Client: The target is the transcriptional regulator CtsR from Bacillota, possibly just one domain: MRLSNLIEEFIKEALTAQNGEAELKRNELALKFNCVPSQINYVISTRFSPERGYSVESRRGGGGYIRITRVVPDDGNHVMQAVNIIGDHISYDSAKAILQNFYGDGIISQREAKLILAALSDNSVPVQQPERDMLRAKILKNVLITIVS

The starting minibinder is: SKKEELKYKLYRMKQEYTKIIDKMEDRLEELQKMVKEQGSKKALKEYKKLNKEYEKVLVEYNKVDEEYNALQ

Computed backbone of the complex, before any changes:
Amino acid sequence: MRLSNLIEEFIKEALTAQNGEAELKRNELALKFNCVPSQINYVISTRFSPERGYSVESRRGGGGYIRITRVVPDDGNHVMQAVNIIGDHISYDSAKAILQNFYGDGIISQREAKLILAALSDNSVPVQQPERDMLRAKILKNVLITIVS
Amino acid sequence: SKKEELKYKLYRMKQEYTKIIDKMEDRLEELQKMVKEQGSKKALKEYKKLNKEYEKVLVEYNKVDEEYNALQ
């Protein structure tokens, strides 16, 4: 298993164990995984982004303290908040992460997640970049808006 | 549109770095297994060389990511 995936799984387990919030020291994580701090920064940037449903608070210096919070939408409007965060582009992997979160939160079924992901795949959007990521974002937003209608 | 063009260019660079990093992590894992299971001195030498390149690529990704986020 890739080192970045191992670090991601560890952080996700820590979030689950602490009701969606984890405080981590960047250097302690790097020691735990025998990696450089840049690896931790990479994982946080790629796997714990706002569009994936996370908020990251980072203090510079002083041991590199990081607070990661699983974002719970105010007023229970989870889906419209995701639509606002997605922006104009989305990769398949980021779309998958969003839909897995919605499945885990009970917003969509496993079958619905599978069908939406099939529709968002590169095979289903057979255009060149940048248009592929742009179309994927538009399709995902429209599907999400339909879910809340 | 010029800020948008730069923003998309940086976004594409981030995606390409992610692909490179994934491949490097896969190869590093393969080399580590060869060292552990076979005692391969050749694999250890390749691991050390690739790991230095991997760490440089991580730093490069972080720089592009910082620039991308500054445009948000």

Consultant: All structures and binding outcomes here are computed predictions, not measurements.

Client: The first step is E29K/Y61W. Binder Glu29 hydrogen-bonds to the target's Met1 backbone, while Tyr61 lies against target Tyr42 and Thr46 and hydrogen-bonds to Ser45. Does this make the binder stickier?

Consultant: No, it is predicted to be less sticky. Both new side chains still touch the target, but their hydrogen bonds disappear, as do those from binder Glu25 to target Leu3 and binder Asp65 to Ser45. Packing alone probably cannot compensate.

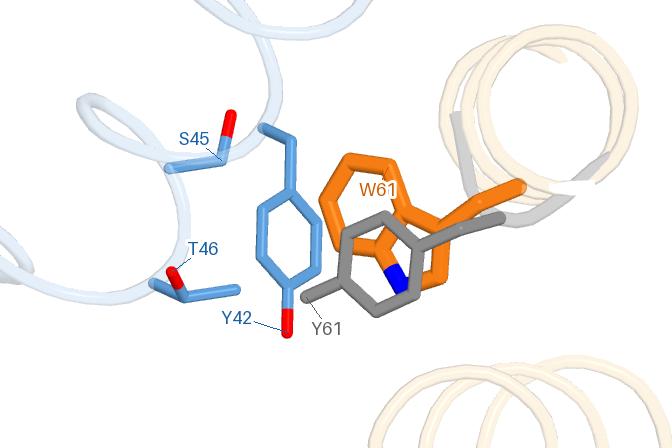
Y61W beside target Tyr42, Ser45 and Thr46, with the old side chain gray, the new orange and target residues blue. Throughout, dashed lines are the polar contacts of just the one model drawn; the text counts only contacts that most of the models share.

Client: Binder Asp22 forms a salt bridge with target Arg2, and Glu25 hydrogen-bonds to the target's Leu3 and Ser4 backbone and Ser4 and Gln39 side chains. Does D22Y/E25H impair binding?

Consultant: Yes, severely in the prediction, and no reliable placement emerges. The likely cost is losing carboxylates suited to arginine and backbone NH groups.

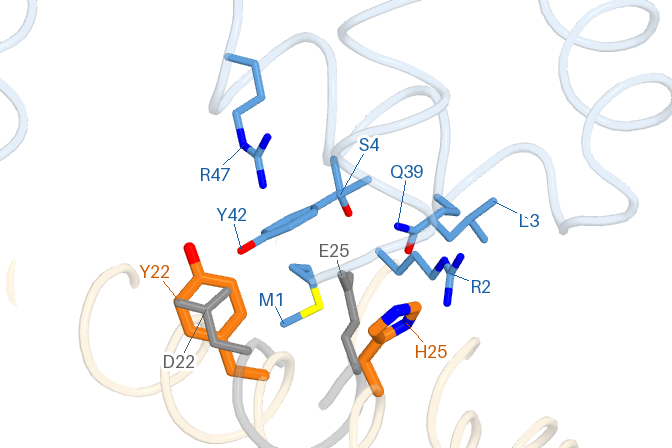
D22Y/E25H near target Arg2, Leu3, Ser4 and Gln39.

Client: Should Y8Q/E25N/L58I/V59Q be avoided? Besides Glu25, it replaces binder Tyr8, against target His89 and Pro130; Leu58, against Gln39 and Tyr42; and Val59, grazing Ser38.

Consultant: Yes, predicted binding drops sharply. The binder shifts, Gln8 hardly reaches the target, and Asn25 bonds only to target Gln39. Asparagine may be too short to grip the backbone, though the changes cannot be separated.

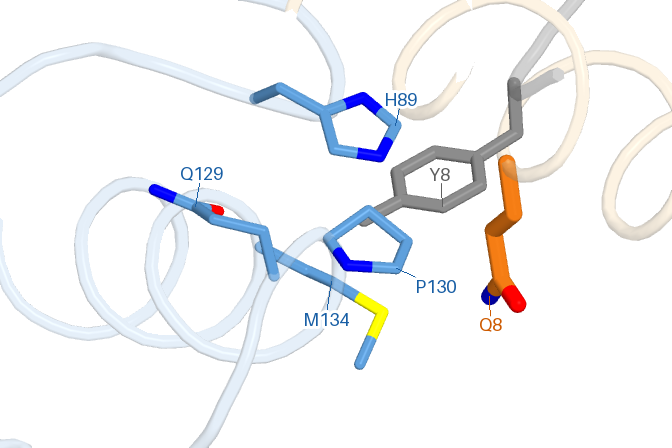
Y8Q near target His89, Pro130 and Met134.

Client: Binder Glu55 rests on target Val36. Can E55L/L58F out-bind the current lead, still the starting design?

Consultant: No, it is predicted to fall short. Leu55 keeps that contact and Phe58 adds target Ser38, but binder Glu25 loses its backbone bonds. The bulkier ring may nudge the binder out of position.

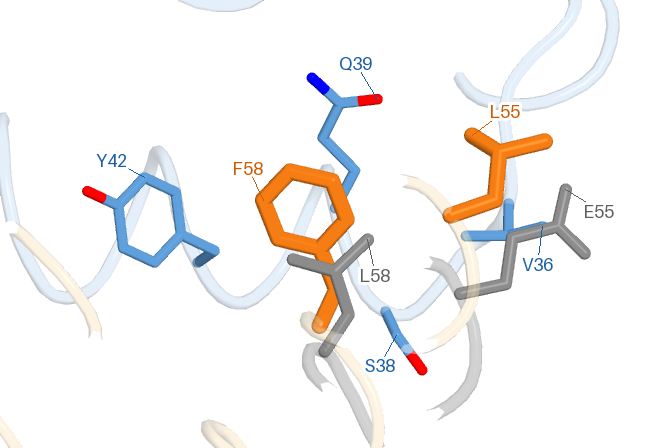
E55L/L58F beside target Val36, Ser38, Gln39 and Tyr42.

Client: What would you anticipate from E29K/E55Y/L58I/N62Y? The newcomer here, binder Asn62, hydrogen-bonds to the target's Ser38 backbone.

Consultant: A steep predicted decline, with no dependable complex. Two tyrosines might crowd the target around Val36 and Ser38, but no single change can be blamed.

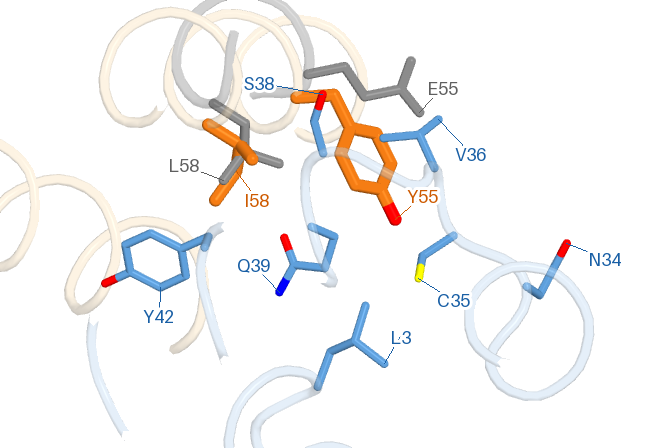
E55Y/L58I near target Val36, Ser38, Gln39 and Tyr42.

Client: Binder Arg12 leans on target Gln129. Does R12E/D22E/E25Q/L58K, which also alters the partners of target Arg2 and Tyr42, make the binder stickier?

Consultant: No, far less sticky in the model, which cannot place it confidently. Neutralizing Glu25 and putting a charge in Leu58's hydrophobic spot are plausible causes.

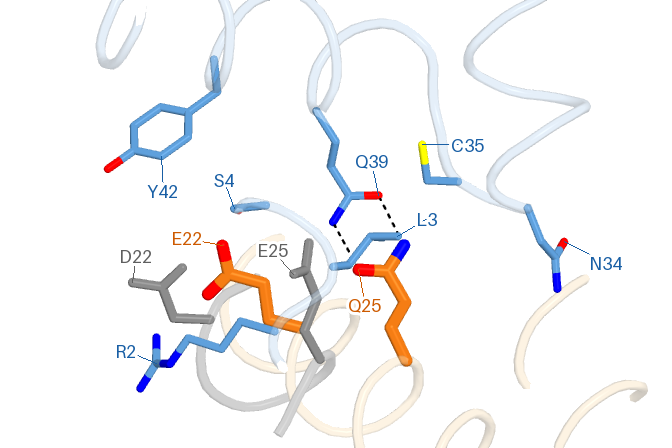
D22E/E25Q near target Arg2, Leu3, Ser4 and Gln39.

Client: Does E55D/L58F/Y61D/E66G impair binding? Binder Glu66 has no lasting contact, while the others cover target Val36, Tyr42 and their neighbors.

Consultant: Yes, the predicted damage is large and the binding position uncertain. Aspartate probably cannot replace Tyr61's broad ring, and glycine may loosen the helix.

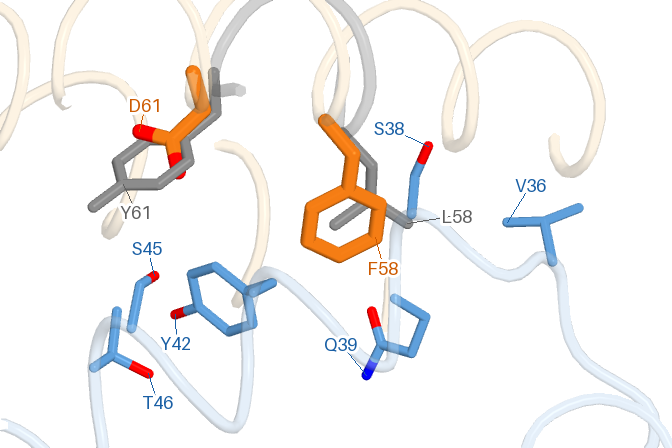
L58F/Y61D near target Gln39, Tyr42, Ser45 and Thr46.

Client: Binder Tyr11 touches target His89 and hydrogen-bonds to Ser91 and Asp133. Should Y11E/E25P/E29L/E55Q, which also changes the contacts with the target's N-terminus and Val36, be avoided?

Consultant: Yes, modelled binding falls steeply, without a trustworthy complex. Proline is a natural suspect, since it removes Glu25's bonding group and tends to break helices.

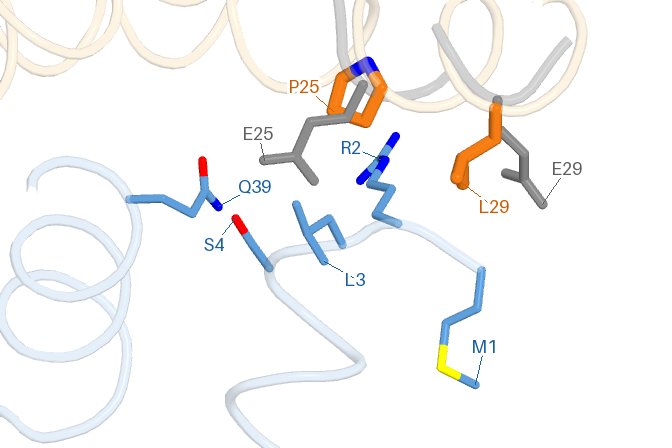
E25P/E29L overlaid on the earlier pose, near target Met1, Arg2, Leu3 and Ser4.

Client: Binder Gln15 only brushes target Ser91, and Glu29 bonds to Met1. Can Q15F/E29R beat the current lead?

Consultant: No, it is predicted to fall far short. Phe15 reaches target Gln129 and Arg29 still touches Met1, but binder Tyr11 and Glu25 lose backbone bonds to Ser91 and Leu3. A positive charge near target Arg2 may be unwelcome, which would also fit E29K.

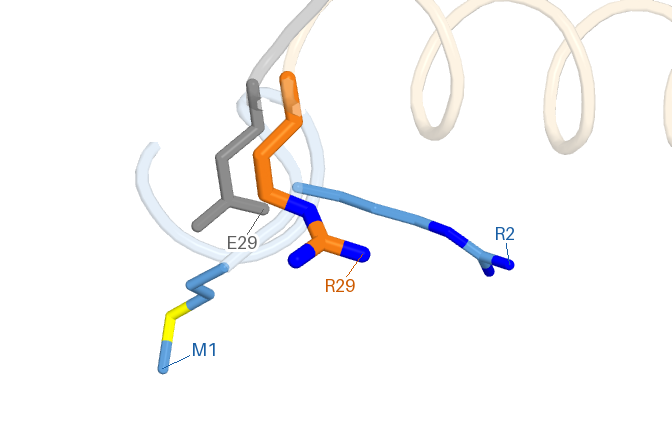
E29R beside target Met1 and Arg2.

Client: Binder Tyr54 touches and hydrogen-bonds to target Gln39. What would you anticipate from E29V/Y54G, which also replaces Met1's partner?

Consultant: A predicted improvement, making this the current lead. Val29 sits against Met1, while Gly54 makes no lasting contact. Valine may suit methionine's greasy side chain, or removing tyrosine may relieve crowding; the contacts don't settle it.

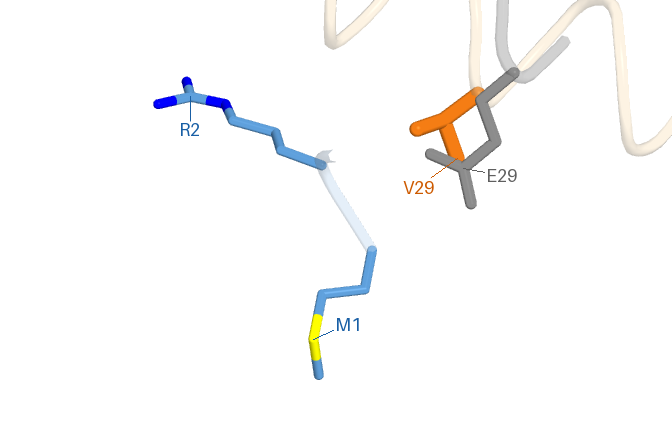
E29V beside target Met1 and Arg2.

Client: Binder Ile21 packs against target Tyr42, and Val59 skims Ser38. Does I21F/V59E make the new lead stickier?

Consultant: No, predicted binding is much weaker, with no convincing placement. Phenylalanine may be too big for the space beside Tyr42, though Glu59 could contribute.

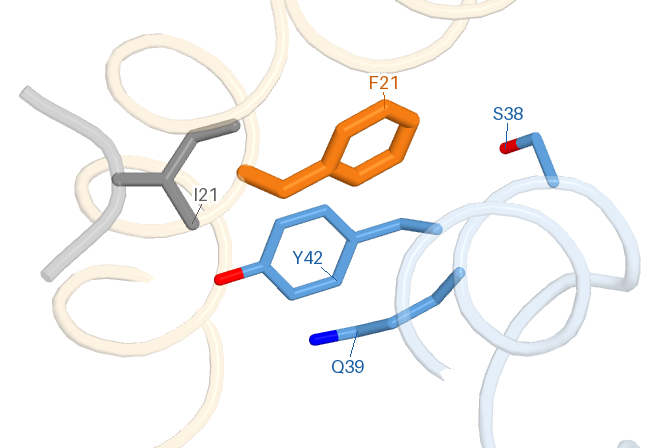
I21F near target Ser38, Gln39 and Tyr42.

Client: Does Q15E/T18V/Q32R/E67Q impair binding? Binder Gln15 grazes target Ser91, Thr18 grazes Tyr42 and Thr46, and the other two make no regular contact.

Consultant: No, predicted binding is left intact, and the lead stays. Glu15 hydrogen-bonds to Ser91 and Val18 meets Tyr42, so extra contacts apparently need not bring a gain.

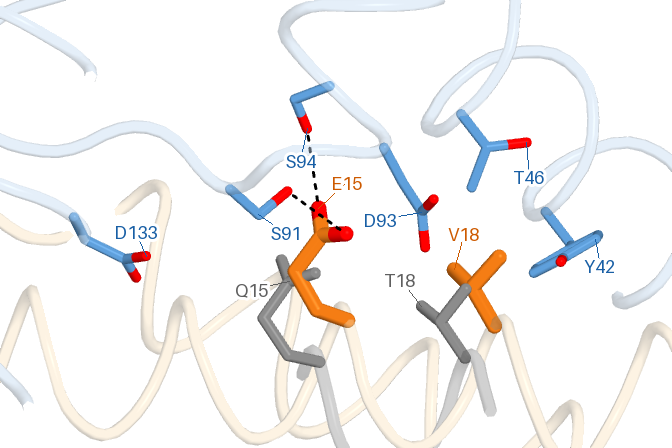
Q15E/T18V near target Tyr42, Thr46 and Ser91.

Client: Should D22P/V29E, changing the binder residues against target Arg2 and Met1, be avoided?

Consultant: Yes, predicted binding plunges and the placement becomes unreliable. The starting design accommodates Glu29, so proline is the likelier cause, removing a salt bridge and straining the first helix.

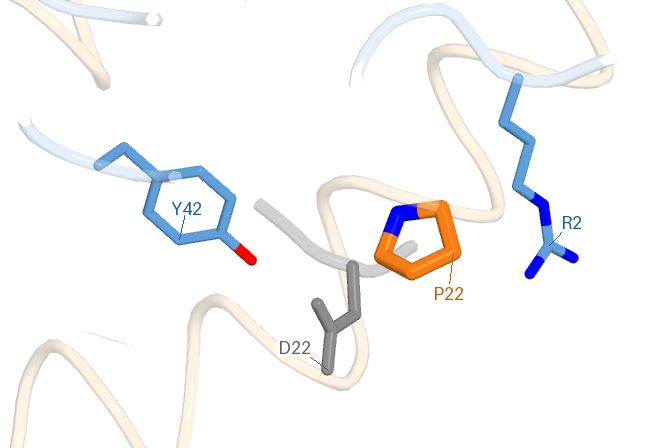
D22P near target Arg2 and Tyr42.

Client: Binder Tyr11 bonds to target Ser91 and Asp133, and Asn62 now bonds to both the backbone and side chain of Ser38. Can Y11Q/N62T out-bind the current lead?

Consultant: No, the prediction is a tie, so the lead stays. Both new residues make only glancing contact, while binder Asp22 gains a hydrogen bond to target Tyr42. The lost bonds appear dispensable, or are offset.

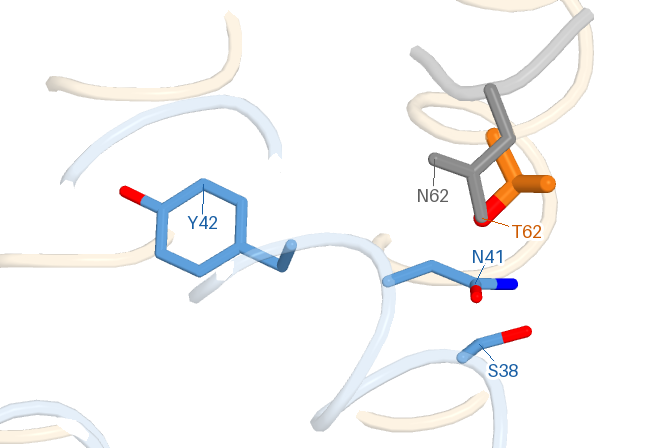
N62T near target Ser38, Asn41 and Tyr42.

Client: What would you anticipate from Y8R/Y11R/T18S/Q38N? Both binder tyrosines lie against target His89, Thr18 is at the edge of Tyr42, and binder Gln38 has no steady partner.

Consultant: An improvement in predicted binding, giving a new lead. Neither arginine nor Asn38 holds a contact, but binder Ser18 and Asp22 both hydrogen-bond to target Tyr42. The His89 patch seems unnecessary and the Tyr42 bonds may help, though no change is isolated.

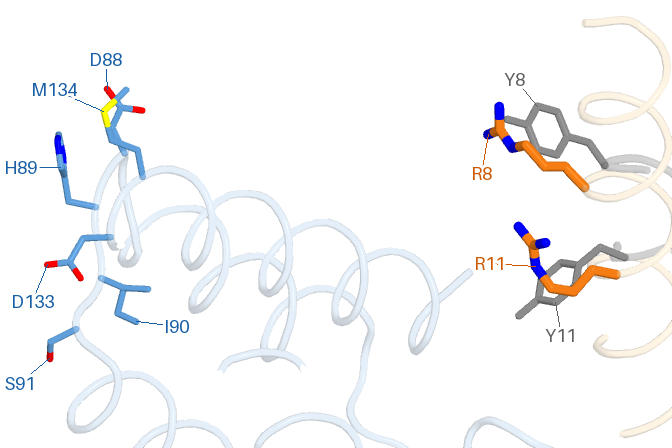
Y8R/Y11R near target His89, Ser91 and Asp133.

Client: Binder Ile21 still meets target Tyr42, and Gly54 has no stable contact. Does I21F/G54Y make this lead stickier?

Consultant: No, it is predicted to be far less sticky, with no settled binding position. Restoring Tyr54 may contribute, but both Phe21 variants fare this way, which suggests crowding at Tyr42.

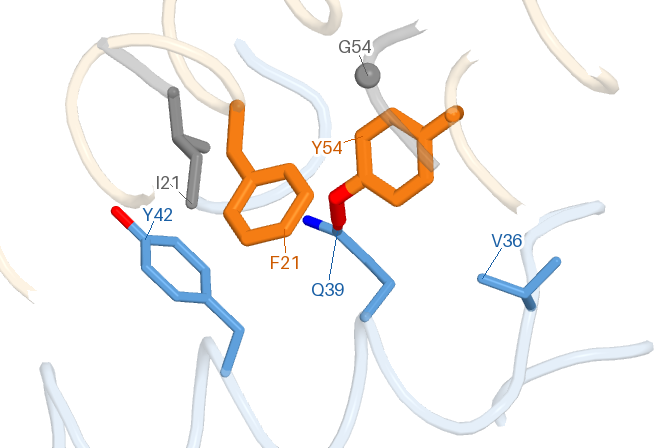
I21F/G54Y near target Val36, Gln39 and Tyr42.

Client: Neither binder Gln15 nor Lys49 consistently touches the target now. Does Q15R/K49E impair binding?

Consultant: No, modelled binding is about the same, and the lead stays. The replacements also stay clear of the target, probably explaining why their charges matter little.

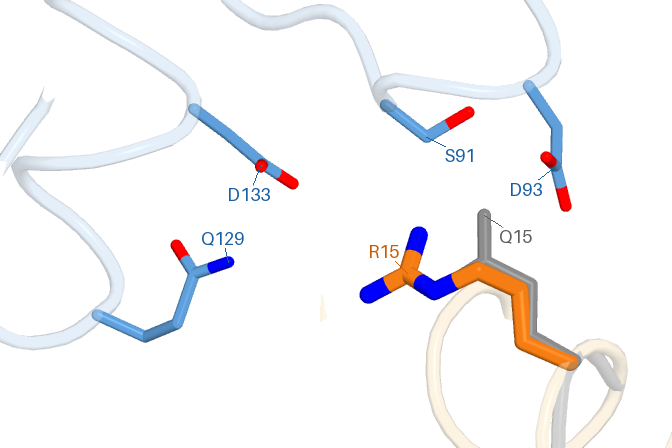
Q15R, with the old binder overlaid on the new pose, near target Ser91, Asp93, Gln129 and Asp133.

Client: Should I21T/E25L/E55D/N62D be avoided? These binder positions meet the target's Tyr42, N-terminus, Val36 and Ser38, respectively.

Consultant: Yes, predicted binding drops heavily, and no credible complex forms. Leucine cannot make Glu25's hydrogen bonds, a likely cause among several.

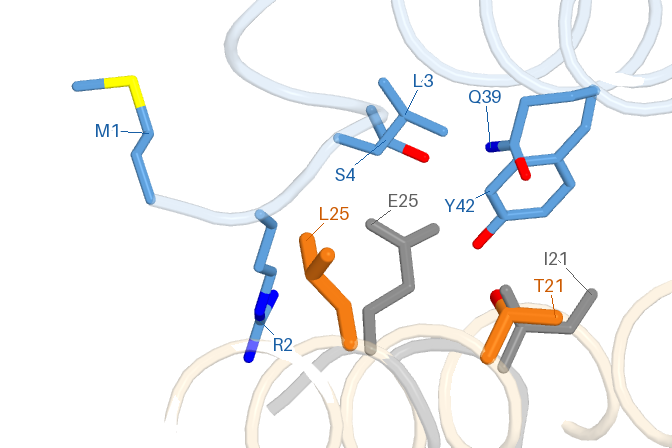
I21T/E25L overlaid on the earlier pose, near target Arg2, Leu3, Ser4, Gln39 and Tyr42.

Client: Which design is best overall?

Consultant: The one carrying E29V/Y54G and Y8R/Y11R/T18S/Q38N, predicted to bind better than the start through a confidently modelled interface: SKKEELKRKLRRMKQEYSKIIDKMEDRLVELQKMVKENGSKKALKEYKKLNKEGEKVLVEYNKVDEEYNALQ

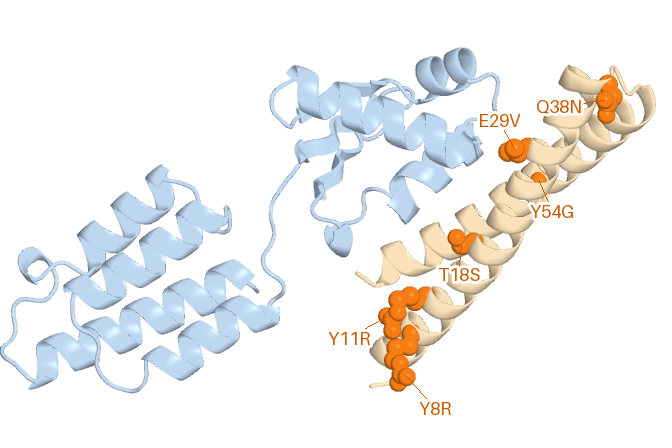
The final complex, with the target pale blue, the binder pale orange and side chains differing from the start as orange spheres.

Client: What does this target want from a binder?

Consultant: The predictions favor acidic residues facing the target's N-terminus: binder Asp22 and Asp26 for Arg2, and Glu25 for Leu3, Ser4 and Gln39. Every variant replacing Glu25 fares far worse, though always alongside other changes. Target Met1 suits a small hydrophobic residue, binder Val29, which arrives together with Gly54.

Around target Tyr42, they favor aliphatic Ile21 and Leu58, aromatic Tyr61, and hydrogen bonds from Ser18 and Asp22. Binder Tyr61 and Asp65 bond to target Ser45, Glu55 covers Val36, and Asn62 meets Ser38, although threonine appears tolerable there. Contacts around target His89 look optional.

They disfavor proline in the first helix, positive charge at binder position 29, larger rings at 21, 58 and 61, and charged residues in place of Leu58 or Tyr61, all inferred from combined changes.